Substitutions in a nanobody against phosphoribosylformylglycinamidine synthase

The surface this nanobody covers consists of a short helix, the loop leading into it and a neighbouring strand, with small hydrophobic side chains lying close to charged ones. It belongs to phosphoribosylformylglycinamidine synthase from Streptosporangiaceae, and the sequence used may be a single domain of the enzyme. All structures and binding effects described here are computed, not measured.

Target sequence: MLIQLTMRKAHGLPMPGSPVDGIRIMALLPSRWHKDLTQATGDIVIRVRTDESTTTAQVRAVVTEILTNPEVDNWELVTCRTLLAKNHEEDAAEGGNQ

Starting nanobody: QVQLVESGGGLVQAGGSLRLSCAASGFTGSIEISGWYRQAPGKQRELVAAILKDGRTVYADFVEGRFTISRGNAKNTVYLQMNSLSVEDTAVYYCATAIKPRGQSPEGYWGQGTQVTVSS

Predicted structure:
Amino acid sequence: MLIQLTMRKAHGLPMPGSPVDGIRIMALLPSRWHKDLTQATGDIVIRVRTDESTTTAQVRAVVTEILTNPEVDNWELVTCRTLLAKNHEEDAAEGGNQ
Amino acid sequence: QVQLVESGGGLVQAGGSLRLSCAASGFTGSIEISGWYRQAPGKQRELVAAILKDGRTVYADFVEGRFTISRGNAKNTVYLQMNSLSVEDTAVYYCATAIKPRGQSPEGYWGQGTQVTVSS
Repeated sequence: MLIQLTMRKAHGLPMPGSPVDGIRIMALLPSRWHKDLTQATGDIVIRVRTDESTTTAQVRAVVTEILTNPEVDNWELVTCRTLLAKNHEEDAAEGGNQ
Repeated sequence: QVQLVESGGGLVQAGGSLRLSCAASGFTGSIEISGWYRQAPGKQRELVAAILKDGRTVYADFVEGRFTISRGNAKNTVYLQMNSLSVEDTAVYYCATAIKPRGQSPEGYWGQGTQVTVSS
């Protein structure tokens, strides 16, 4: 299952401090998930691929707990959204592939 | 105080290789994360690779196994070995670090950047 996480600094600063915060968050995510940091300036955007048994609600709960870590608790989870893998059949322009 | 100095950039032909270096100085405490980012004209700055204090590495999907991040013996230097370069890799490459000063919150720092130009 492919899920897109969007996180934003809690204070709404024009520049979210450091791009390393995205890397820190990725390092705290479960190691069995495939992760790609797709945006590191401004909001942090991470795409995660999980196994079939992991739900979006479980992903949200894991990320919410991670963001209580003092090193990253200046970030808030804004969206946690399943990317529908609409296949090559008809909606190839969509689909959370790649 | 904290200084990150990149080196190793330059002009290279497509298919070639470059090795970037980033030396960190001017701090007390420990480096927790080191990374390489790049920014091409008209594009946003994007992650290329990172290495954590425990040795785990992270690569952007576009790297596709062509680049390798590593740490030097002194651990205040990080390298990016770039192989199989193409014109799409042309960008300014920036070193970034997270440094945790003793008794303080970690802070992120940027280097000044080094130009990599890949010619066909």

Residues are numbered sequentially along each chain, not by an antibody scheme, and belong to the binder unless marked as the target's. At the start, I33, L47, A50, L52 and A98 cover the target's helix residues V20, I23 and A27, and E32 forms a salt bridge with target R24. Y37 and W110 meet target P19 in the loop, while D61 reaches target D36 in the strand. Each step alters the running best and is compared with it.

Step 1. A96M lengthens a CDR3 alanine that only grazes target P19. Per the model, the substitution probably enhances recognition of the target, and the variant becomes the running best. Methionine rests against that proline, and V58 gains contact with target M26 and A27, although Y37 loses its hydrogen bond to the target's backbone. Fuller hydrophobic contact may outweigh that loss.

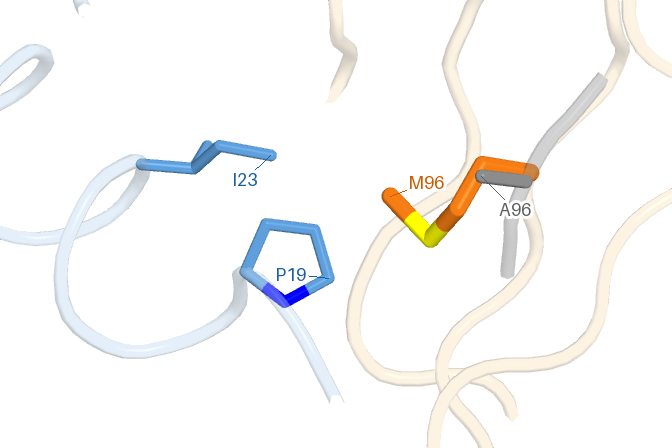
A96M near target P19 and I23, with the old binder laid onto the new pose, the old side chain in gray, the new one in orange and target residues in blue. The close-ups each come from a single predicted structure, whose polar contacts are dashed; only those that persist from model to model count as bonds in the text.

Step 2. P106E puts an acid in place of a CDR3 proline lying against target V20. Should it be adopted, the target is predicted to be held about equally tightly, so the running best stays. E106 forms a salt bridge with target R24 while E32 loses its own, which suggests that one charge pair simply replaces another.

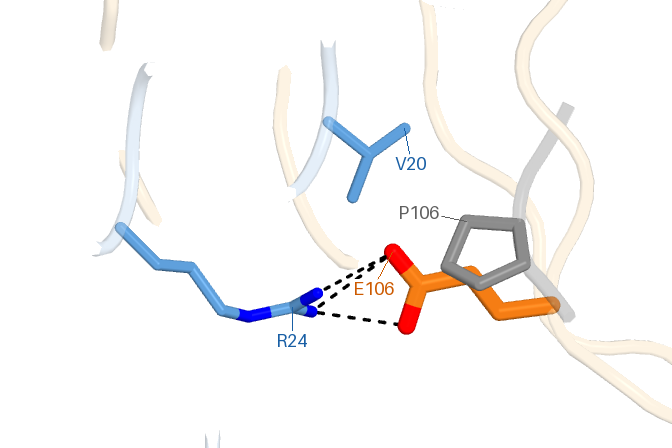
P106E with target V20 and R24.

Step 3. R56Y replaces a CDR2 arginine that touches target A27 and, in the running best, pairs with target E71. Upon this substitution, the modelled complex forms far less readily, and arginine is retained. Tyrosine still meets target A27, but the binder shifts, and L52 and V58 lose contact with that residue. The missing salt bridge and the shift may both contribute.

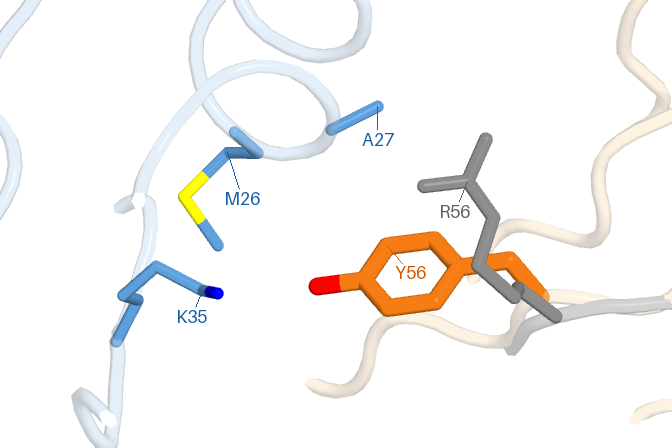
R56Y with target M26, A27 and K35, the old binder laid onto the new pose.

Step 4. G108Q gives a side chain to a CDR3 glycine that brushes target S18. In this event, predicted affinity will probably stay put, and the substitution is not kept. Glutamine settles against target P19 as Y37, M96 and W110 lose their packing there, so it seems to displace contact as much as add it.

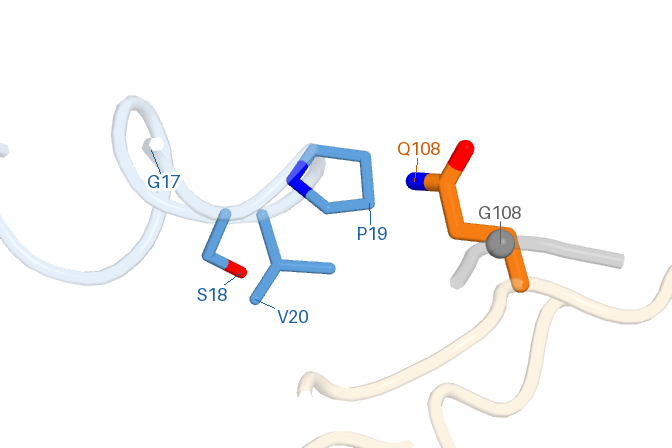
G108Q with target G17, S18, P19 and V20.

Step 5. R56W and V58D change CDR2 together. The arginine contacts target A27 and E71, and the valine lies against target M26 and A27. Per the model, the pair probably impairs recognition severely, and both are dropped. The variant cannot be placed reliably on the target. Losing a salt bridge and pressing a charge against hydrophobic residues are both plausible costs, but they cannot be separated here.

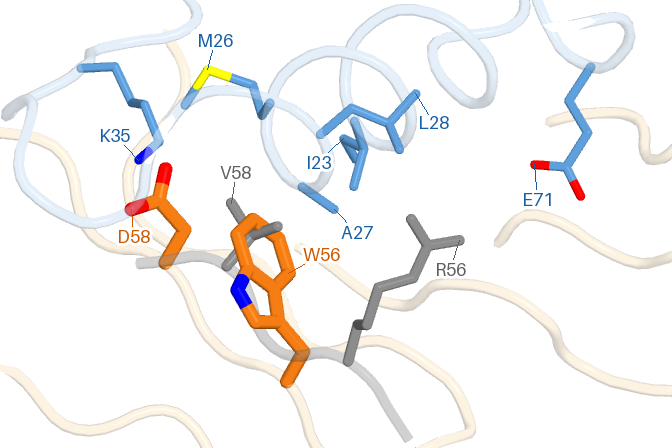
V58D and R56W with target I23, M26, A27, L28, K35 and E71.

Step 6. I33D puts an acid in CDR1, where isoleucine touches target V20 and I23, and V58I enlarges the valine beside target M26 and A27. Should both be adopted, the target is expected to be held more tightly, and this variant becomes the running best. D33 forms a salt bridge with target R24, while I58 keeps the valine's partners. Y37 regains its hydrogen bond to the backbone of target P19, and the framework reaches target Q39 and A40. The charge pair is an attractive explanation, though either substitution could contribute.

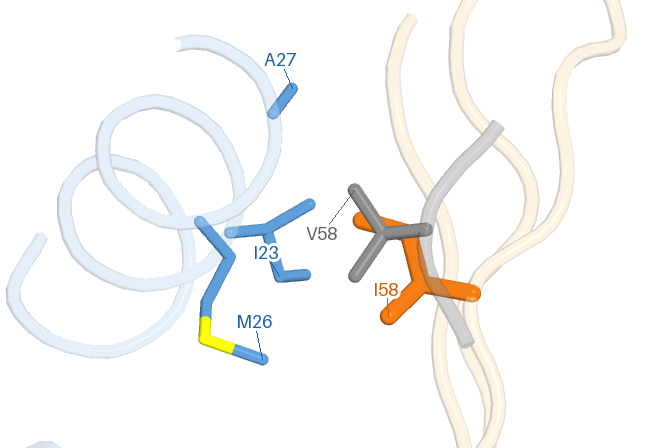
V58I with target I23, M26 and A27.

Step 7. D33L exchanges the aspartate paired with target R24 for a hydrophobic residue of similar shape. Upon this change, the complex is predicted to form far less readily, so D33 stays. Leucine lies against target V20 and I23, but the salt bridge disappears along with the framework contacts just gained. Here a complementary charge appears more valuable than hydrophobic contact.

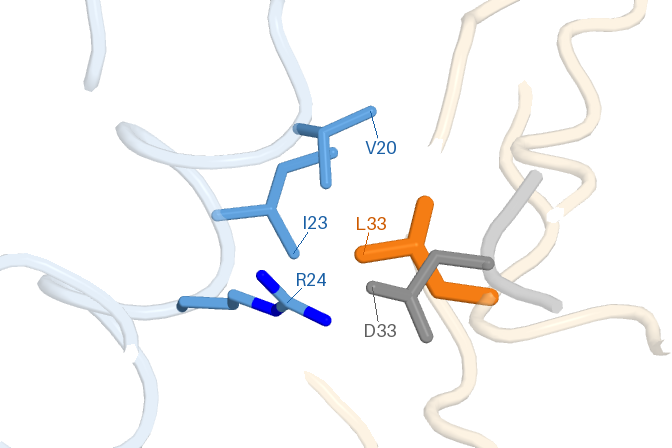
D33L with target V20, I23 and R24.

Step 8. M96A and P106E both alter CDR3, where methionine now contacts target P19 and V20 and proline just skims target R24. With both in place, computed affinity will probably increase greatly, and the pair is carried into the running best. A96 still touches target P19, and E106 joins D33 in pairing with target R24 as E32 lets go. Since P106E alone is neutral in step 2 and methionine is preferred in step 1, the gain likely depends on context. The shorter side chain may let the acids settle around the arginine, but neither substitution can take sole credit.

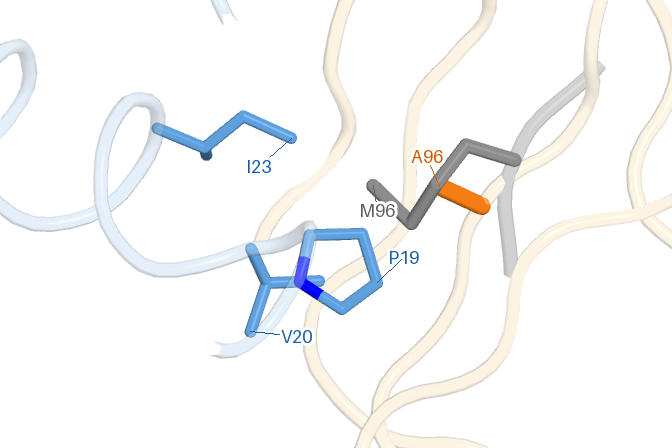
M96A with target P19, V20 and I23.

Step 9. D33Y puts an aromatic ring in place of the CDR1 acid that pairs with target R24. Per the model, this probably impairs recognition greatly, and it is set aside. Tyrosine hydrogen-bonds to the backbone of target P19 and V20 and leans on target V20 and I23, while L47 loses its backbone bond with target L37. The new contacts apparently cannot repay the lost salt bridge and the disturbance along the strand.

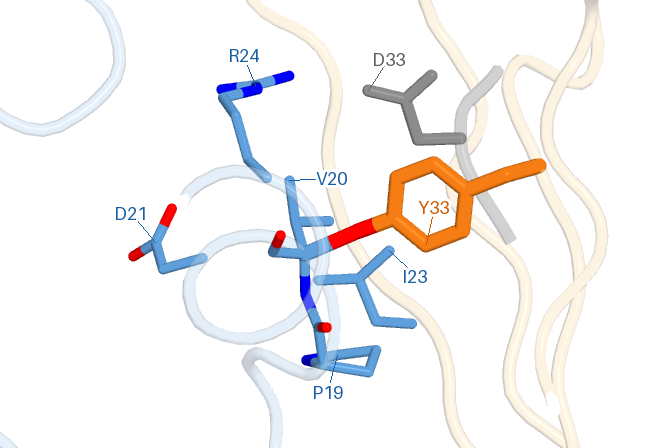
D33Y with target P19, V20, D21, I23 and R24.

Step 10. E32L in CDR1 and R102V in CDR3 remove charges from residues with no persistent target contact in the running best. Should they be adopted, the target is predicted to be held about as tightly, and neither is kept. The new side chains also make no lasting contact, which likely explains the indifference.

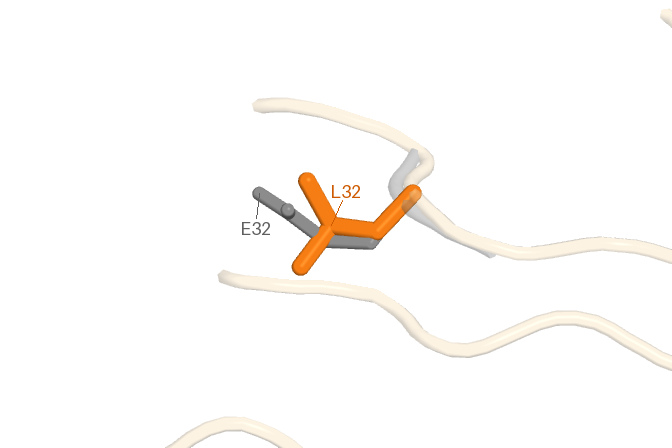
E32L, with no target residue close enough to be drawn.

Step 11. S34T adds a methyl group to a CDR1 serine that grazes target I23, and G108V replaces the glycine lightly touching target S18 and P19. In the event of both, predicted affinity will probably fall sharply, so the running best stands. T34 remains marginal, while V108 presses on target G17, P19 and V20. Framework residues Q44, R45 and E46 lose contacts with target Q39, A40 and T38, respectively. Added bulk at either position may lever the binder away from the strand.

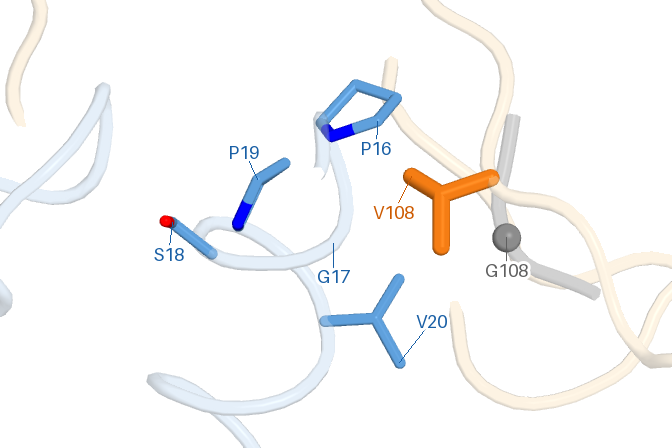
G108V with target P16, G17, S18, P19 and V20.

Step 12. R56H changes the CDR2 arginine, which by now only brushes target A27, and Y109F removes a hydroxyl from a CDR3 tyrosine at the fringe of target P19. Upon these substitutions, the modelled complex forms about as readily, and neither is carried forward. H56 has no stable partner and F109 stays peripheral. With the salt bridge to target E71 already absent, there is probably little to lose.

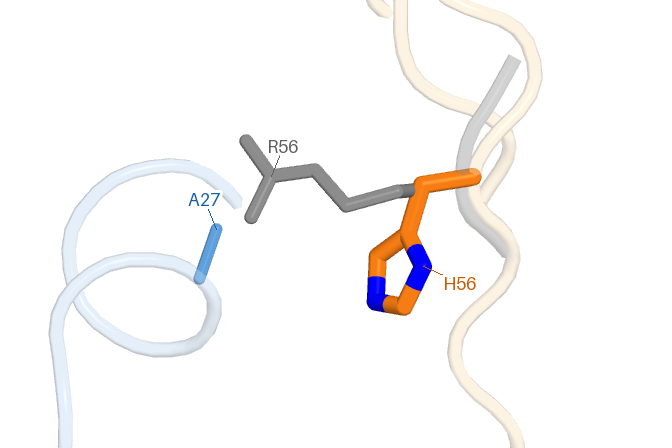
R56H with target A27.

Step 13. A50K places a long, charged side chain in CDR2, where alanine sits against target I23. Per the model, it probably impairs recognition severely, and alanine stays. No dependable bound arrangement emerges. A likely reason is that lysine lacks room and would have to shed water against a hydrophobic surface.

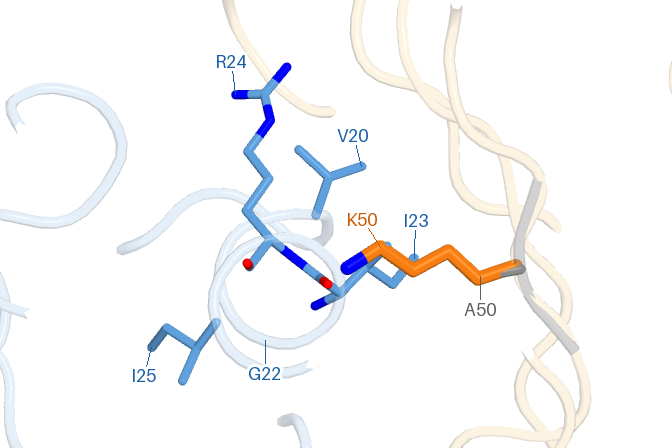
A50K with target V20, G22, I23, R24 and I25, the variant laid onto the earlier design's pose.

Step 14. G35Y adds a ring to a CDR1 glycine just within reach of target I23, and I58V shortens the isoleucine against target M26 and A27. Should both be adopted, the target is expected to be held far more weakly, so they are discarded. The binder's position is too uncertain to read contacts from. Because earlier designs accommodate V58, crowding by tyrosine is the likelier cause, though it is not tested alone.

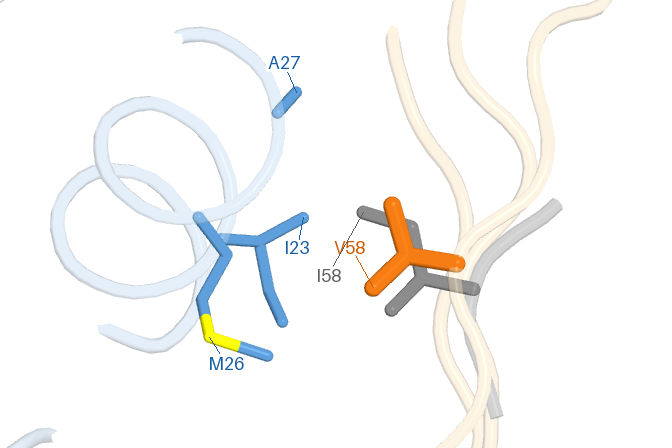
I58V with target I23, M26 and A27.

Step 15. R56Y and G108Y introduce tyrosines where arginine skims target A27 and glycine skims target S18 and P19. Upon this double change, the complex is predicted to form far less readily, and the running best is unchanged. Each ring makes fuller contact with those same partners, but R45 loses its backbone bond to target A40 and E46 leaves target T38. As in step 11, local packing seems to come at the expense of framework contacts.

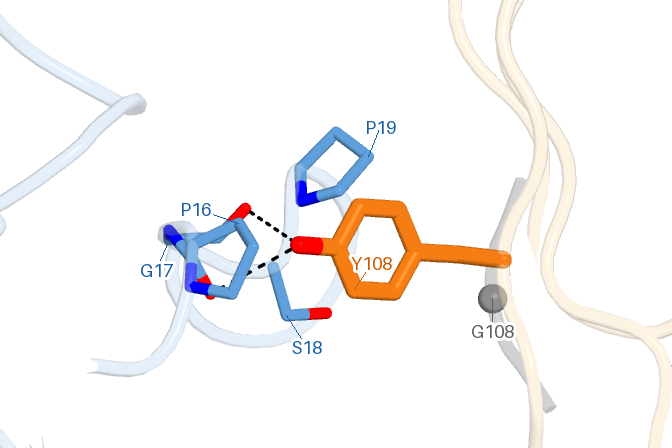
G108Y with target P16, G17, S18 and P19.

Step 16. D33Q swaps the aspartate paired with target R24 for a longer, neutral amide. In that event, computed affinity will probably decrease, so aspartate remains. Glutamine makes only glancing contact with target V20 and R24. Together with the leucine and tyrosine variants, this suggests that the negative charge matters and that polarity alone does not replace it.

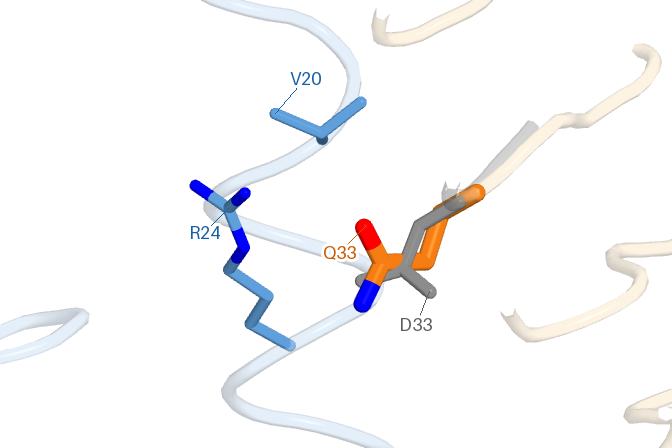
D33Q with target V20 and R24.

Step 17. S34T and G35A each add a methyl group to a CDR1 residue that scarcely reaches target I23. Per the model, the pair probably impairs recognition greatly, and it is not kept. T34 has no lasting contact and A35 remains marginal, yet Q44 and R45 lose their hold on target Q39, A40 and T41. The local contacts do not explain so large an effect, although the extra bulk might alter how the binder sits.

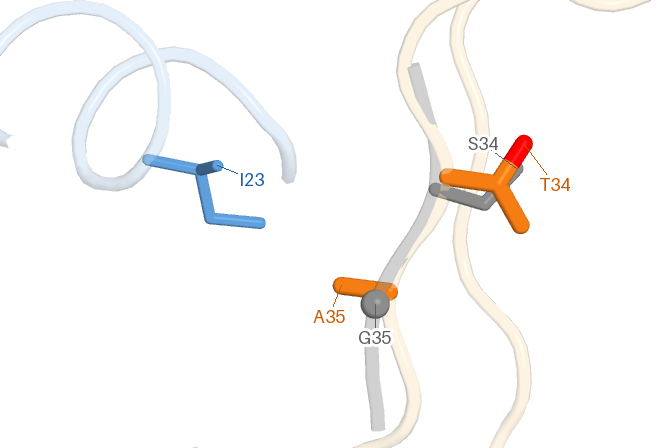
G35A and S34T with target I23.

The best design overall is the one from step 8, which differs from the start by I33D, V58I and P106E. It is predicted to bind far better than the start, and its interface is modelled with confidence.

Final nanobody: QVQLVESGGGLVQAGGSLRLSCAASGFTGSIEDSGWYRQAPGKQRELVAAILKDGRTIYADFVEGRFTISRGNAKNTVYLQMNSLSVEDTAVYYCATAIKPRGQSEEGYWGQGTQVTVSS

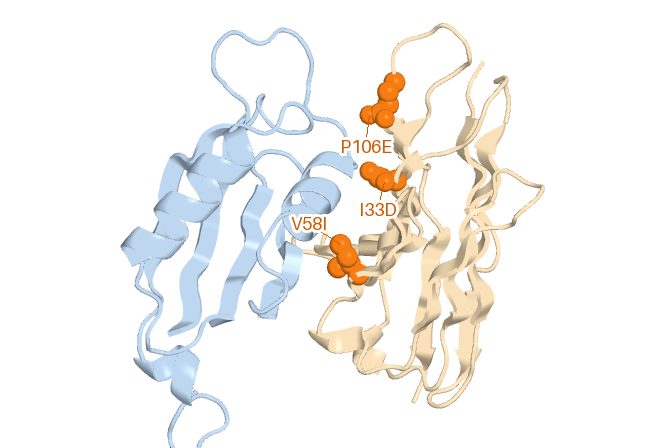
The whole final complex, with the target in pale blue, the binder in pale orange and the side chains that differ from the start as orange spheres.

The predictions favor a binder that meets target R24 with acidic side chains. Aspartate at position 33 has the clearest support, outranking leucine, tyrosine and glutamine, while glutamate at 106 is favored in combination with D33 and A96. The hydrophobic face of the helix suits compact nonpolar partners: A98 at target V20, L47 and A50 at target I23, L52 at target A27, and I58 at target M26 and A27. Y37, A96 and W110 surround target P19.

The predictions also favor keeping framework residues 44 to 47 along target L37 to T41, with backbone hydrogen bonds from R45 and L47, and D61 beside target H34 and D36. They disfavor lysine at 50 and tyrosine at 56. On the less certain evidence of paired substitutions, they also argue against an acid at 58, added bulk at 34 and 35, and valine or tyrosine at 108. Positions 32, 102 and 109 tolerate the changes tried. Above all, they disfavor gaining local packing at the cost of the D33 salt bridge or the framework's hold on the target's strand.